A methionine sits in the middle of this binding site, on a strand whose backbone can pair with a strand from another protein. The target is LSm5, a eukaryotic U6 snRNA-associated Sm-like protein, and the design is an 88-residue minibinder.

Target sequence: MAQSTVSNQSTLLPLELVDKCIGSRIHIIMKNDKEIVGTLLGFDDFVNMLLEDVTEYENTPEGRRITKLDQILLNGNNITMLVPGGDLPEAS

Starting binder: SNYIFIFLPGGYPLVFPAEKVSLEKARELYRNMENGNLSEEDIRLIKEGLKEYFRHLPEYAGYSEEEIDRLAEEALKELLEEIERAAQ

Co-folded model of the target and the binder:
């Protein structure tokens, strides 16, 4: 039932600001420096995020790894940064 | 679509208008928080990010700028202690 005492406010997001991004591209940076760009379909109060048309970027010692995915659900606990607007290319 | 959000372990997120803080600056700030190597400018930015966060929460909608500043200062102290401890 209650899985965590996420408790007060520690996961609160200014929902109005993120809600405006539903349907738009968003750039997400994860704790392991993996980056996700995709179309934000929705999110919950714990910042779990459902995305579609996803491109995943991972830097490895052997180079940048790029993975395409149709739809993913991200766990909010693994997210470090959100950048609405989404078109922030890294490579060149 | 002009905000950058930084999520901190066990703490309040930081909120920055993208026209004021670039993604590159936000990445640098996050790394400095991880390393515990914060400049005076970093500390100022963290407080600004906390103030912006509190301004957008419904439970603080009636708060004055003075009250928001006090909340951010208290949160900043807690965050700096956590950053120092985590860097050990």
């Amino acid at each position: 039932m209650a899985q965590s005492t996420v408790s007060n406010q520690s996961t609160l997001l200014p929902l109005e600001l993120v809600d405006k991004c539903i349907g738009s591209r968003i750039h997400i940076i994860m704790k392991n420096d993996k980056e996700i760009v995709g179309t934000l379909l929705g999110f919950d109060d714990f910042v779990n995020m459902l995305l579609e048309d996803v491109t995943e970027y991972e830097n490895t010692p052997e180079g940048r790894r790029i993975t395409k995915l149709d739809q993913i659900l991200l766990n909010g606990n693994n997210i470090t940064m959100l950048v609405p607007g989404g078109d922030l290319p890294e490579a060149s | 679509s002009n905000y950058i959000f930084i999520f901190l372990p066990g703490g309040y997120p930081l909120v920055f208008p993208a026209e004021k803080v670039s993604l590159e600056k936000a990445r640098e700030l996050y790394r400095n928080m991880e390393n515990g190597n914060l400049s005076e400018e970093d500390i100022r930015l963290i407080k600004e990010g906390l103030k912006e966060y509190f301004r957008h929460l419904p439970e603080y909608a009636g708060y004055s700028e003075e009250e928001i500043d006090r909340l951010a200062e208290e949160a900043l102290k807690e965050l700096l202690e956590e950053i120092e401890r985590a860097a050990q």

That methionine is Met81. The binder's first strand runs alongside it, with Phe5 and Phe7 making backbone hydrogen bonds to target Leu82 and Thr80, while two binder helices add contacts nearby. All structures and binding changes here are computer predictions, not measurements. Each variant is made from the current lead, initially the starting binder, and compared with it.

## Variant 1: I4W and L57A

With I4W and L57A, predicted affinity is much lower. Binder Ile4 originally rests against target Val83, while Leu57, in a loop, has no consistent target contact. The variant cannot be placed reliably on the target. Tryptophan may be too bulky for the strand, or alanine may leave a gap within the binder.

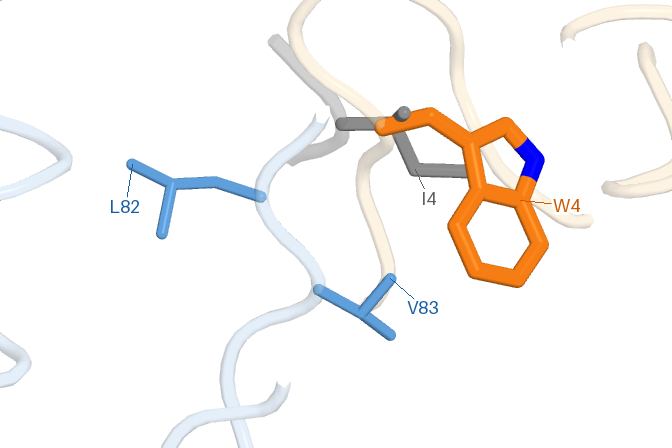
I4W beside target Leu82 and Val83, with the old side chain in gray, the new one in orange and target residues in blue. Dashes in these pictures mark polar contacts in a single prediction; the text goes by what most predictions agree on, which may be fewer bonds.

## Variant 2: Y53Q and E59K

Y53Q and E59K weaken the modelled interaction. On the binder's second helix, Tyr53 lies against target Pro14, a common pairing of rings. Gln53 instead hydrogen-bonds to the backbone of target Ser10, and the new loop lysine leans on target Gln9. The binder shifts, separating its Tyr30 from target Met81 and its His56 from target Leu17. The new contacts apparently do not repay the lost packing.

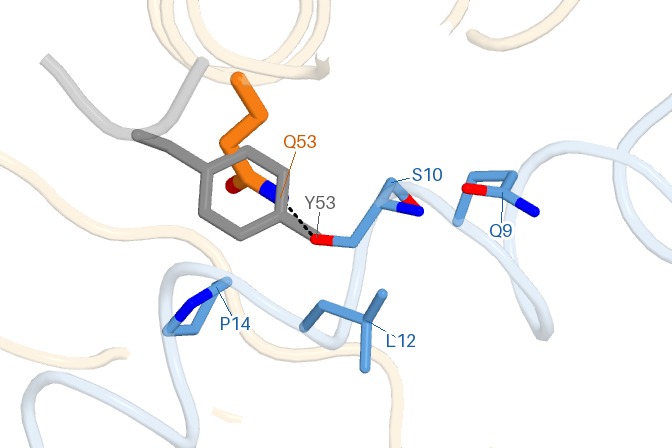
Y53Q with target Gln9, Ser10, Leu12 and Pro14.

## Variant 3: R27W and H56W

Predicted affinity falls sharply with R27W and H56W. Arg27, on the binder's first helix, lies across target Ile29 and Met81 and forms a salt bridge with target Glu35. Binder His56 meets target Leu17. No dependable complex emerges, but tryptophan cannot supply that salt bridge, and either large ring might crowd the interface.

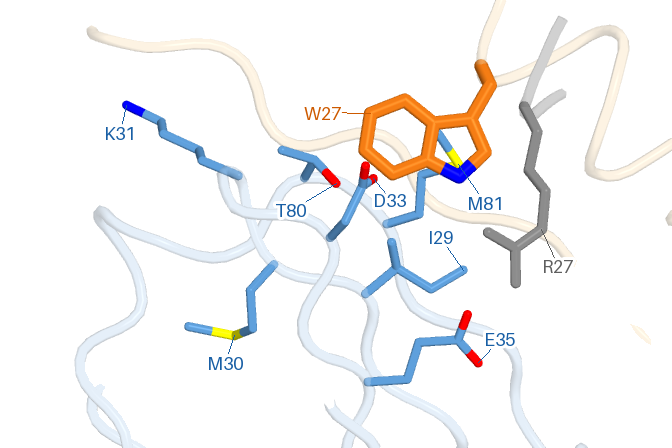
R27W near target Ile29, Glu35 and Met81.

## Variant 4: S1D and L23V

S1D with L23V leaves predicted affinity essentially unchanged, and neither is kept. The binder's first residue makes no lasting target contact in either form. On its first helix, position 23 trades target Ile29 for Leu88. Binder Tyr30 also loses target Met81, which suggests that this contact is dispensable.

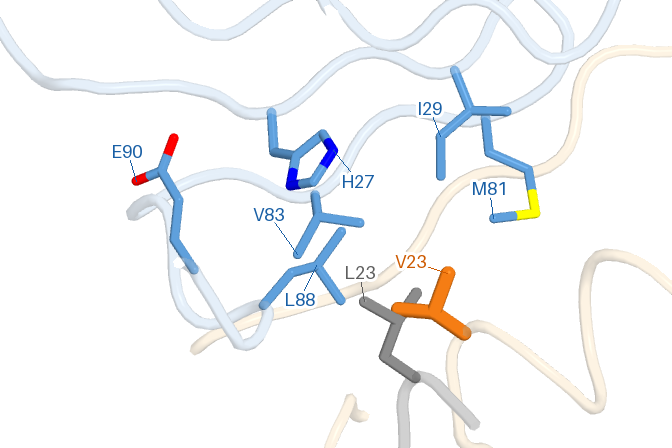
L23V with target Ile29 and Leu88.

## Variant 5: F7S and V15I

The modelled interaction gets weaker with F7S and V15I. Binder Phe7 nestles among target Leu13, Val47, Ile79, Thr80 and Leu82. Serine preserves the backbone hydrogen bond to Thr80 but loses that packing, the likeliest cause of the decline. Position 15, on the binder's second strand, only grazes the target before and after, and binder Tyr53 comes away from target Pro14.

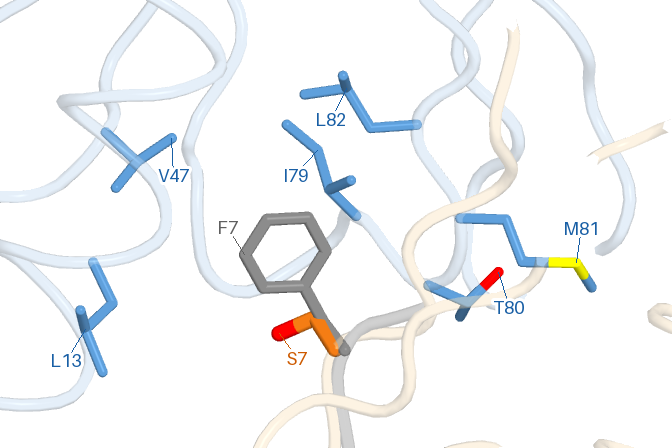
F7S among target Leu13, Val47, Ile79, Thr80 and Leu82.

## Variant 6: F7Q and R27W

Combining F7Q and R27W makes predicted affinity far lower. The binding arrangement becomes uncertain, so chemistry is the only guide. Glutamine offers a polar amide to the largely hydrophobic target patch that held the phenyl ring, and tryptophan removes the charge opposite target Glu35. Either could be costly.

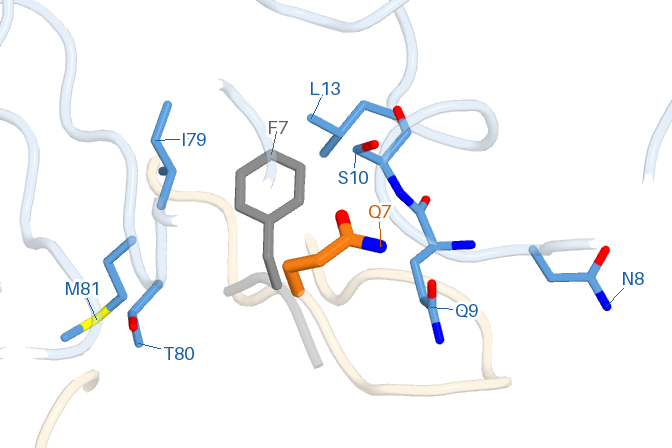
F7Q near target Leu13, Ile79 and Thr80.

## Variant 7: S1A and R27L

S1A and R27L lower predicted affinity. Binder Ala1, like the serine, has no regular partner on the target. Leu27 still reaches target Met81 but gives up Ile29 and the Glu35 salt bridge, and binder Phe5 loses target Val18. Leucine seems to replace only part of what arginine's length and charge provide.

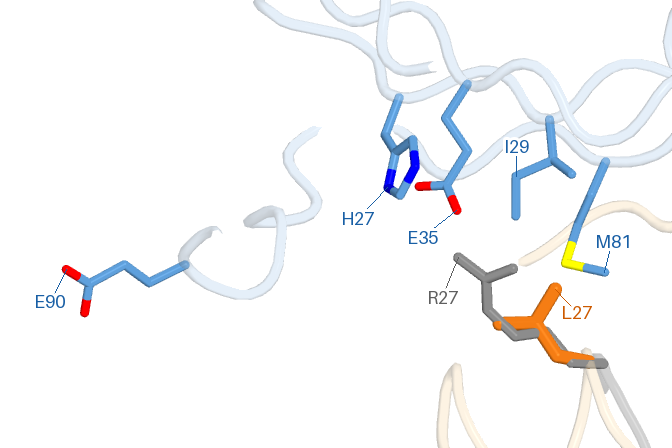
R27L with target Ile29, Glu35 and Met81.

## Variant 8: Y3M and R27W

With Y3M and R27W, the modelled interaction is much weaker. Binder Tyr3, on the first strand, only brushes the target around Leu17 and Pro84, and the variant's own contacts cannot be trusted. Every variant carrying R27W has fared this way, which casts suspicion on it, although it never appears alone.

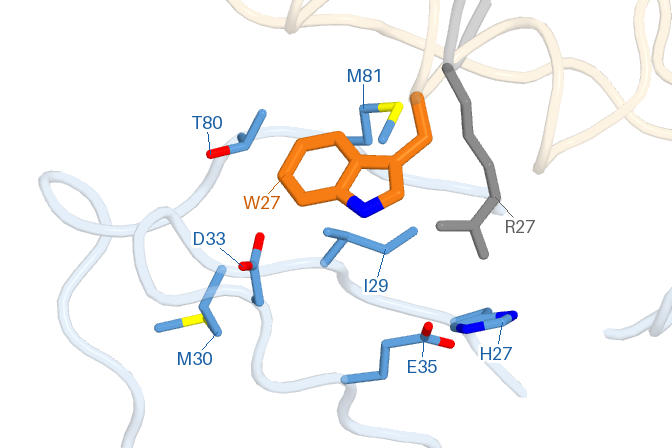
R27W beside target His27, Ile29, Glu35 and Met81.

## Variant 9: I4Y and A18Q

Predicted affinity is lower with I4Y and A18Q. Binder Tyr4 meets target Val83 as isoleucine did, and Gln18 brings a previously unengaged loop position into faint contact with target Val83 and Pro84. Binder Tyr30 loses target Met81, but that also happened without penalty in variant 4. The contacts do not explain this decline.

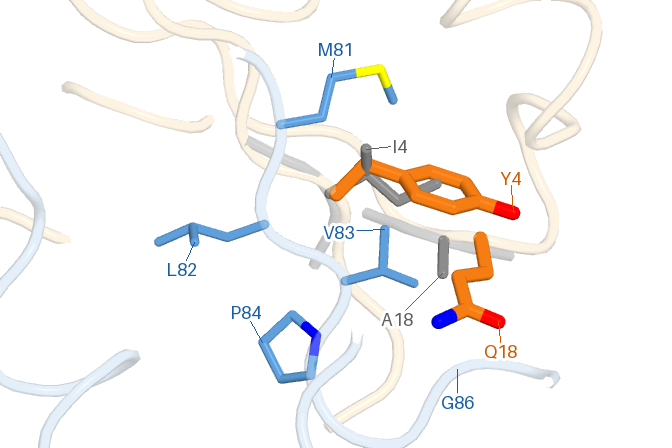
I4Y and A18Q near target Val83 and Pro84.

## Variant 10: I6R and Y30R

I6R and Y30R greatly weaken the modelled interaction. In the current lead, binder Ile6 and Tyr30 approach target Met81 from strand and helix, with Tyr30 also covering target Thr80. The variant finds no convincing placement. A plausible reason is that charged arginines are poor neighbours for a nonpolar methionine.

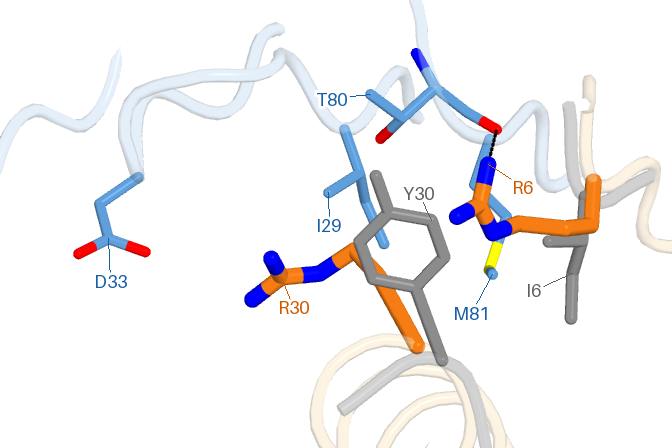
Y30R and I6R with target Thr80 and Met81.

## Variant 11: I4R and F5V

Together, I4R and F5V reduce predicted affinity. Binder Phe5 spreads over target Pro14, Leu17, Val18, Leu82 and Pro84, whereas valine retains just the backbone bond to Leu82. Binder Arg4 only skims target Leu82 and Val83, and Tyr30 again leaves target Met81. As with F7S, strand pairing survives but seems unable to compensate for lost side-chain packing.

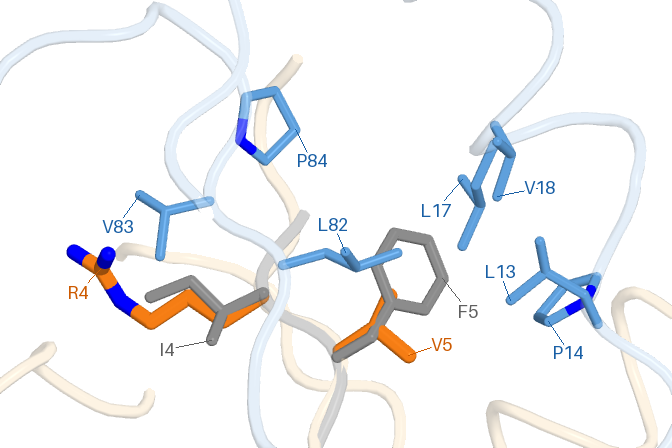
F5V and I4R with target Pro14, Leu17, Val18, Leu82 and Val83.

## Variant 12: F5K and L23D

F5K and L23D bring a steep drop in predicted affinity. Both put charge where the binder met hydrophobic target surface, around Leu17 and Leu82 for Phe5 and at Ile29 for Leu23. Burying charges is expensive and may be the cause, though the complex is too uncertain to show new contacts.

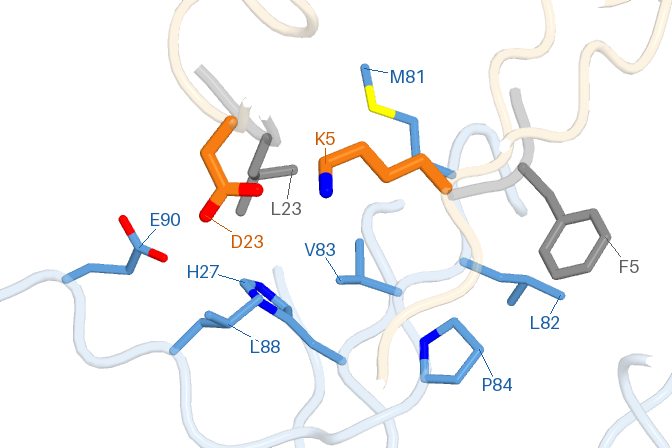
F5K and L23D laid onto the earlier design's pose, near target Met81, Leu82 and Pro84.

## Variant 13: S1L and I6K

The modelled interaction becomes far weaker with S1L and I6K. Binder Leu1 makes only glancing contact with target Pro84. Position 6 leaves target Met81, and in a shifted complex its lysine lies against target Val47 and Gly76, hydrogen-bonding to the glycine backbone. Binder Phe5, Phe7 and Tyr30 all lose some packing. Alongside I6R, this suggests that a long, charged side chain does not suit position 6.

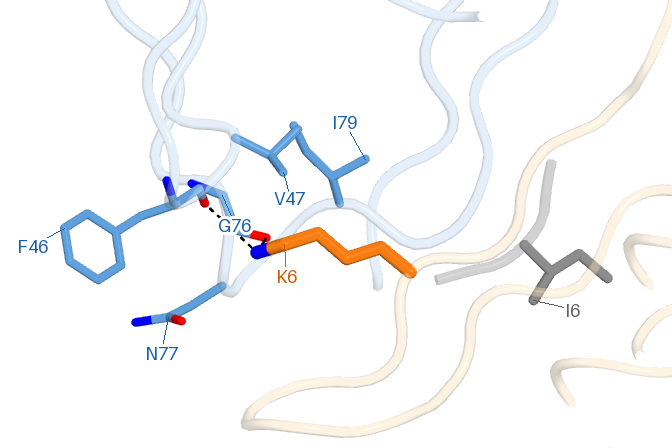
I6K with the old binder laid onto the new pose, near target Val47 and Gly76.

## Variant 14: I6V and P9E

With I6V and P9E, predicted affinity is higher. Binder Val6 keeps a branched, nonpolar side chain against target Met81. In the following loop, where Pro9 had no stable contact, Glu9 forms a salt bridge with target Lys31. Binder Leu57 also settles against target Pro14. The charge pair is an appealing explanation, but neither substitution is tested alone. Both carry forward in what is now the current lead.

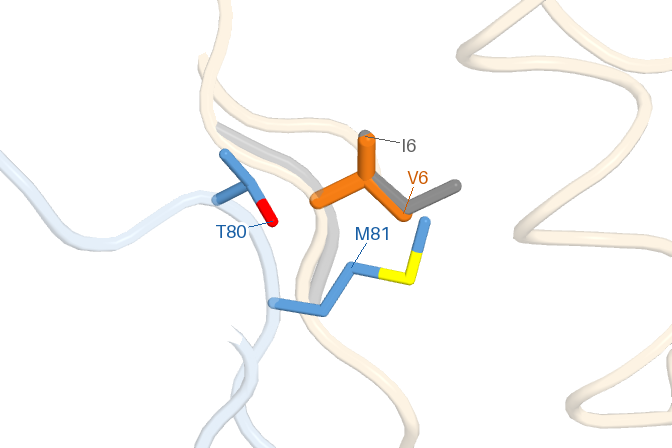
I6V beside target Thr80 and Met81.

## Variant 15: F5Y and F7I

F5Y and F7I leave predicted affinity much lower. Both backbone hydrogen bonds persist, but binder Tyr5 loses target Pro14 and Val18, and Ile7 retains only target Thr80. The binder shifts, its Tyr3 and Leu57 lose their packing, and its Arg27 gains a salt bridge to target Asp33. Even conservative substitutions can apparently spoil the fit along this strand.

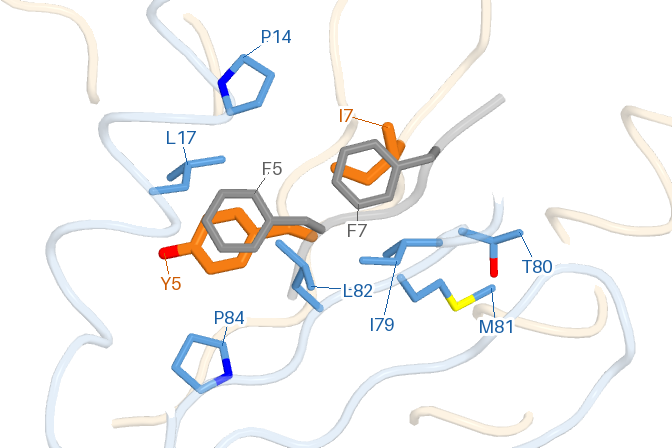
F5Y and F7I with target Pro14, Leu17, Thr80 and Leu82.

## Variant 16: Y3F and Y30Q

The modelled interaction weakens with Y3F and Y30Q. Either ring at binder position 3 rests on target Leu17. Gln30 stays against target Met81 but replaces tyrosine's packing on target Thr80 with hydrogen bonds. Met81 also gains binder Ile4 and loses binder Arg27. The new bonds may gain little over bonds to water, though the missing hydroxyl at position 3 could also matter.

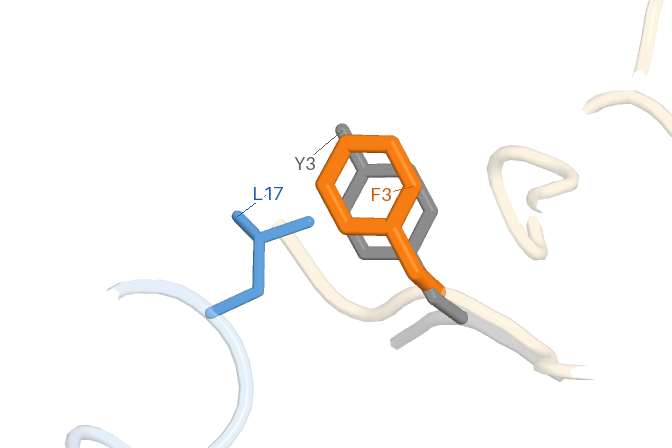
Y3F beside target Leu17.

## Variant 17: Y12R and Y53N

Y12R and Y53N strengthen the modelled interaction. In the binder's loop, Tyr12 had no persistent contact, whereas Arg12 lies against target Leu12. Binder Asn53 gives up packing on that leucine, yet keeps the current lead's hydrogen bond to its backbone and the contact with target Pro14.

Binder Pro13 now meets target Leu12 and Leu13, and binder Phe5 also reaches Leu13. The pair may let the loop settle closer to this hydrophobic stretch, though their contributions cannot be separated. Both join the current lead.

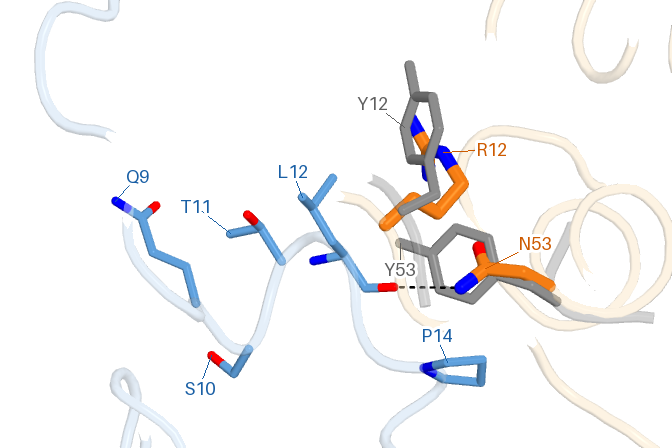
Y53N and Y12R near target Leu12 and Pro14.

## Variant 18: G11F and V15F

Predicted affinity is far lower with G11F and V15F. Binder Gly11 lightly touched target Leu12, but Phe11 finds no steady partner. Binder Phe15 extends valine's contact with target Pro14 to Leu13 and Leu17. Meanwhile, binder Tyr3, Phe5 and Asn53 lose target Leu17, Val18 and Pro14, respectively. The ring may displace its neighbours, or replacing glycine may strain the loop.

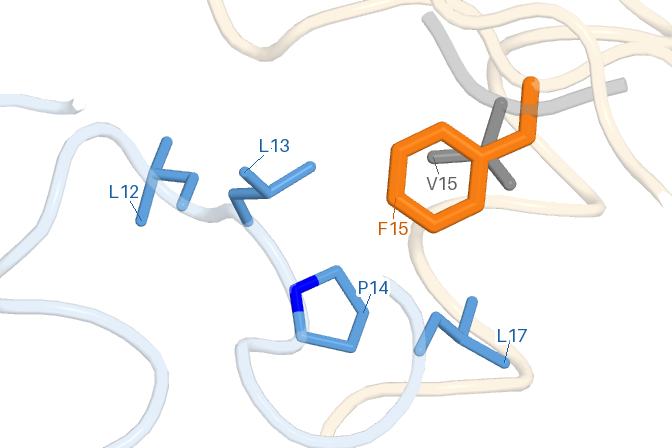
V15F with target Leu12, Leu13, Pro14 and Leu17.

## What LSm5 wants from a binder

The best design is variant 17, carrying I6V, P9E, Y12R and Y53N. Its predicted affinity is much higher than the starting binder's, and its interface is modelled with confidence.

Final binder: SNYIFVFLEGGRPLVFPAEKVSLEKARELYRNMENGNLSEEDIRLIKEGLKENFRHLPEYAGYSEEEIDRLAEEALKELLEEIERAAQ

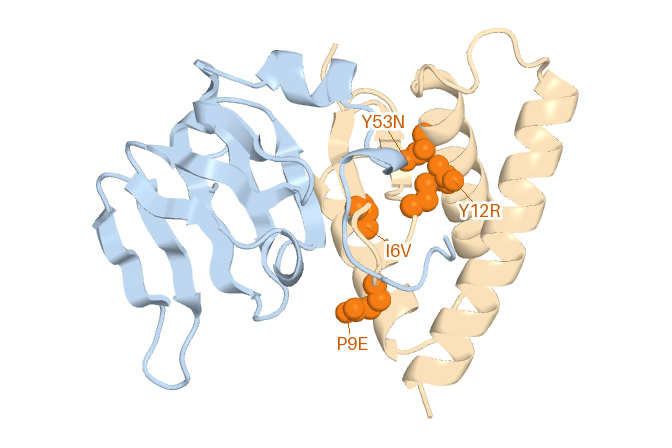
The final complex, with the target in pale blue, the binder in pale orange and side chains that differ from the start as orange spheres.

The predictions favor a binder strand paired with target Thr80 and Leu82, with phenylalanine at positions 5 and 7 covering the hydrophobic surface nearby. Compact, branched side chains suit the alternating positions: isoleucine at 4 against target Val83, and valine or isoleucine at 6 against target Met81.

Around that strand, they favor complementary charges, with binder Arg27 opposite target Glu35 and binder Glu9 opposite target Lys31, and a tyrosine at binder position 30 over target Thr80. The target stretch from Leu12 to Leu17 is covered by binder Tyr3, Arg12, Pro13, Val15, His56 and Leu57, with Asn53 hydrogen-bonding to its backbone.

Because substitutions came in pairs, advice on single positions remains an inference. Still, the predictions argue against positive charge at binder positions 4 to 6, replacing either phenylalanine, removing the charge at 27, and adding bulky rings at 4, 11, 15, 27 or 56. They favor new contacts at the rim that leave the central packing largely intact.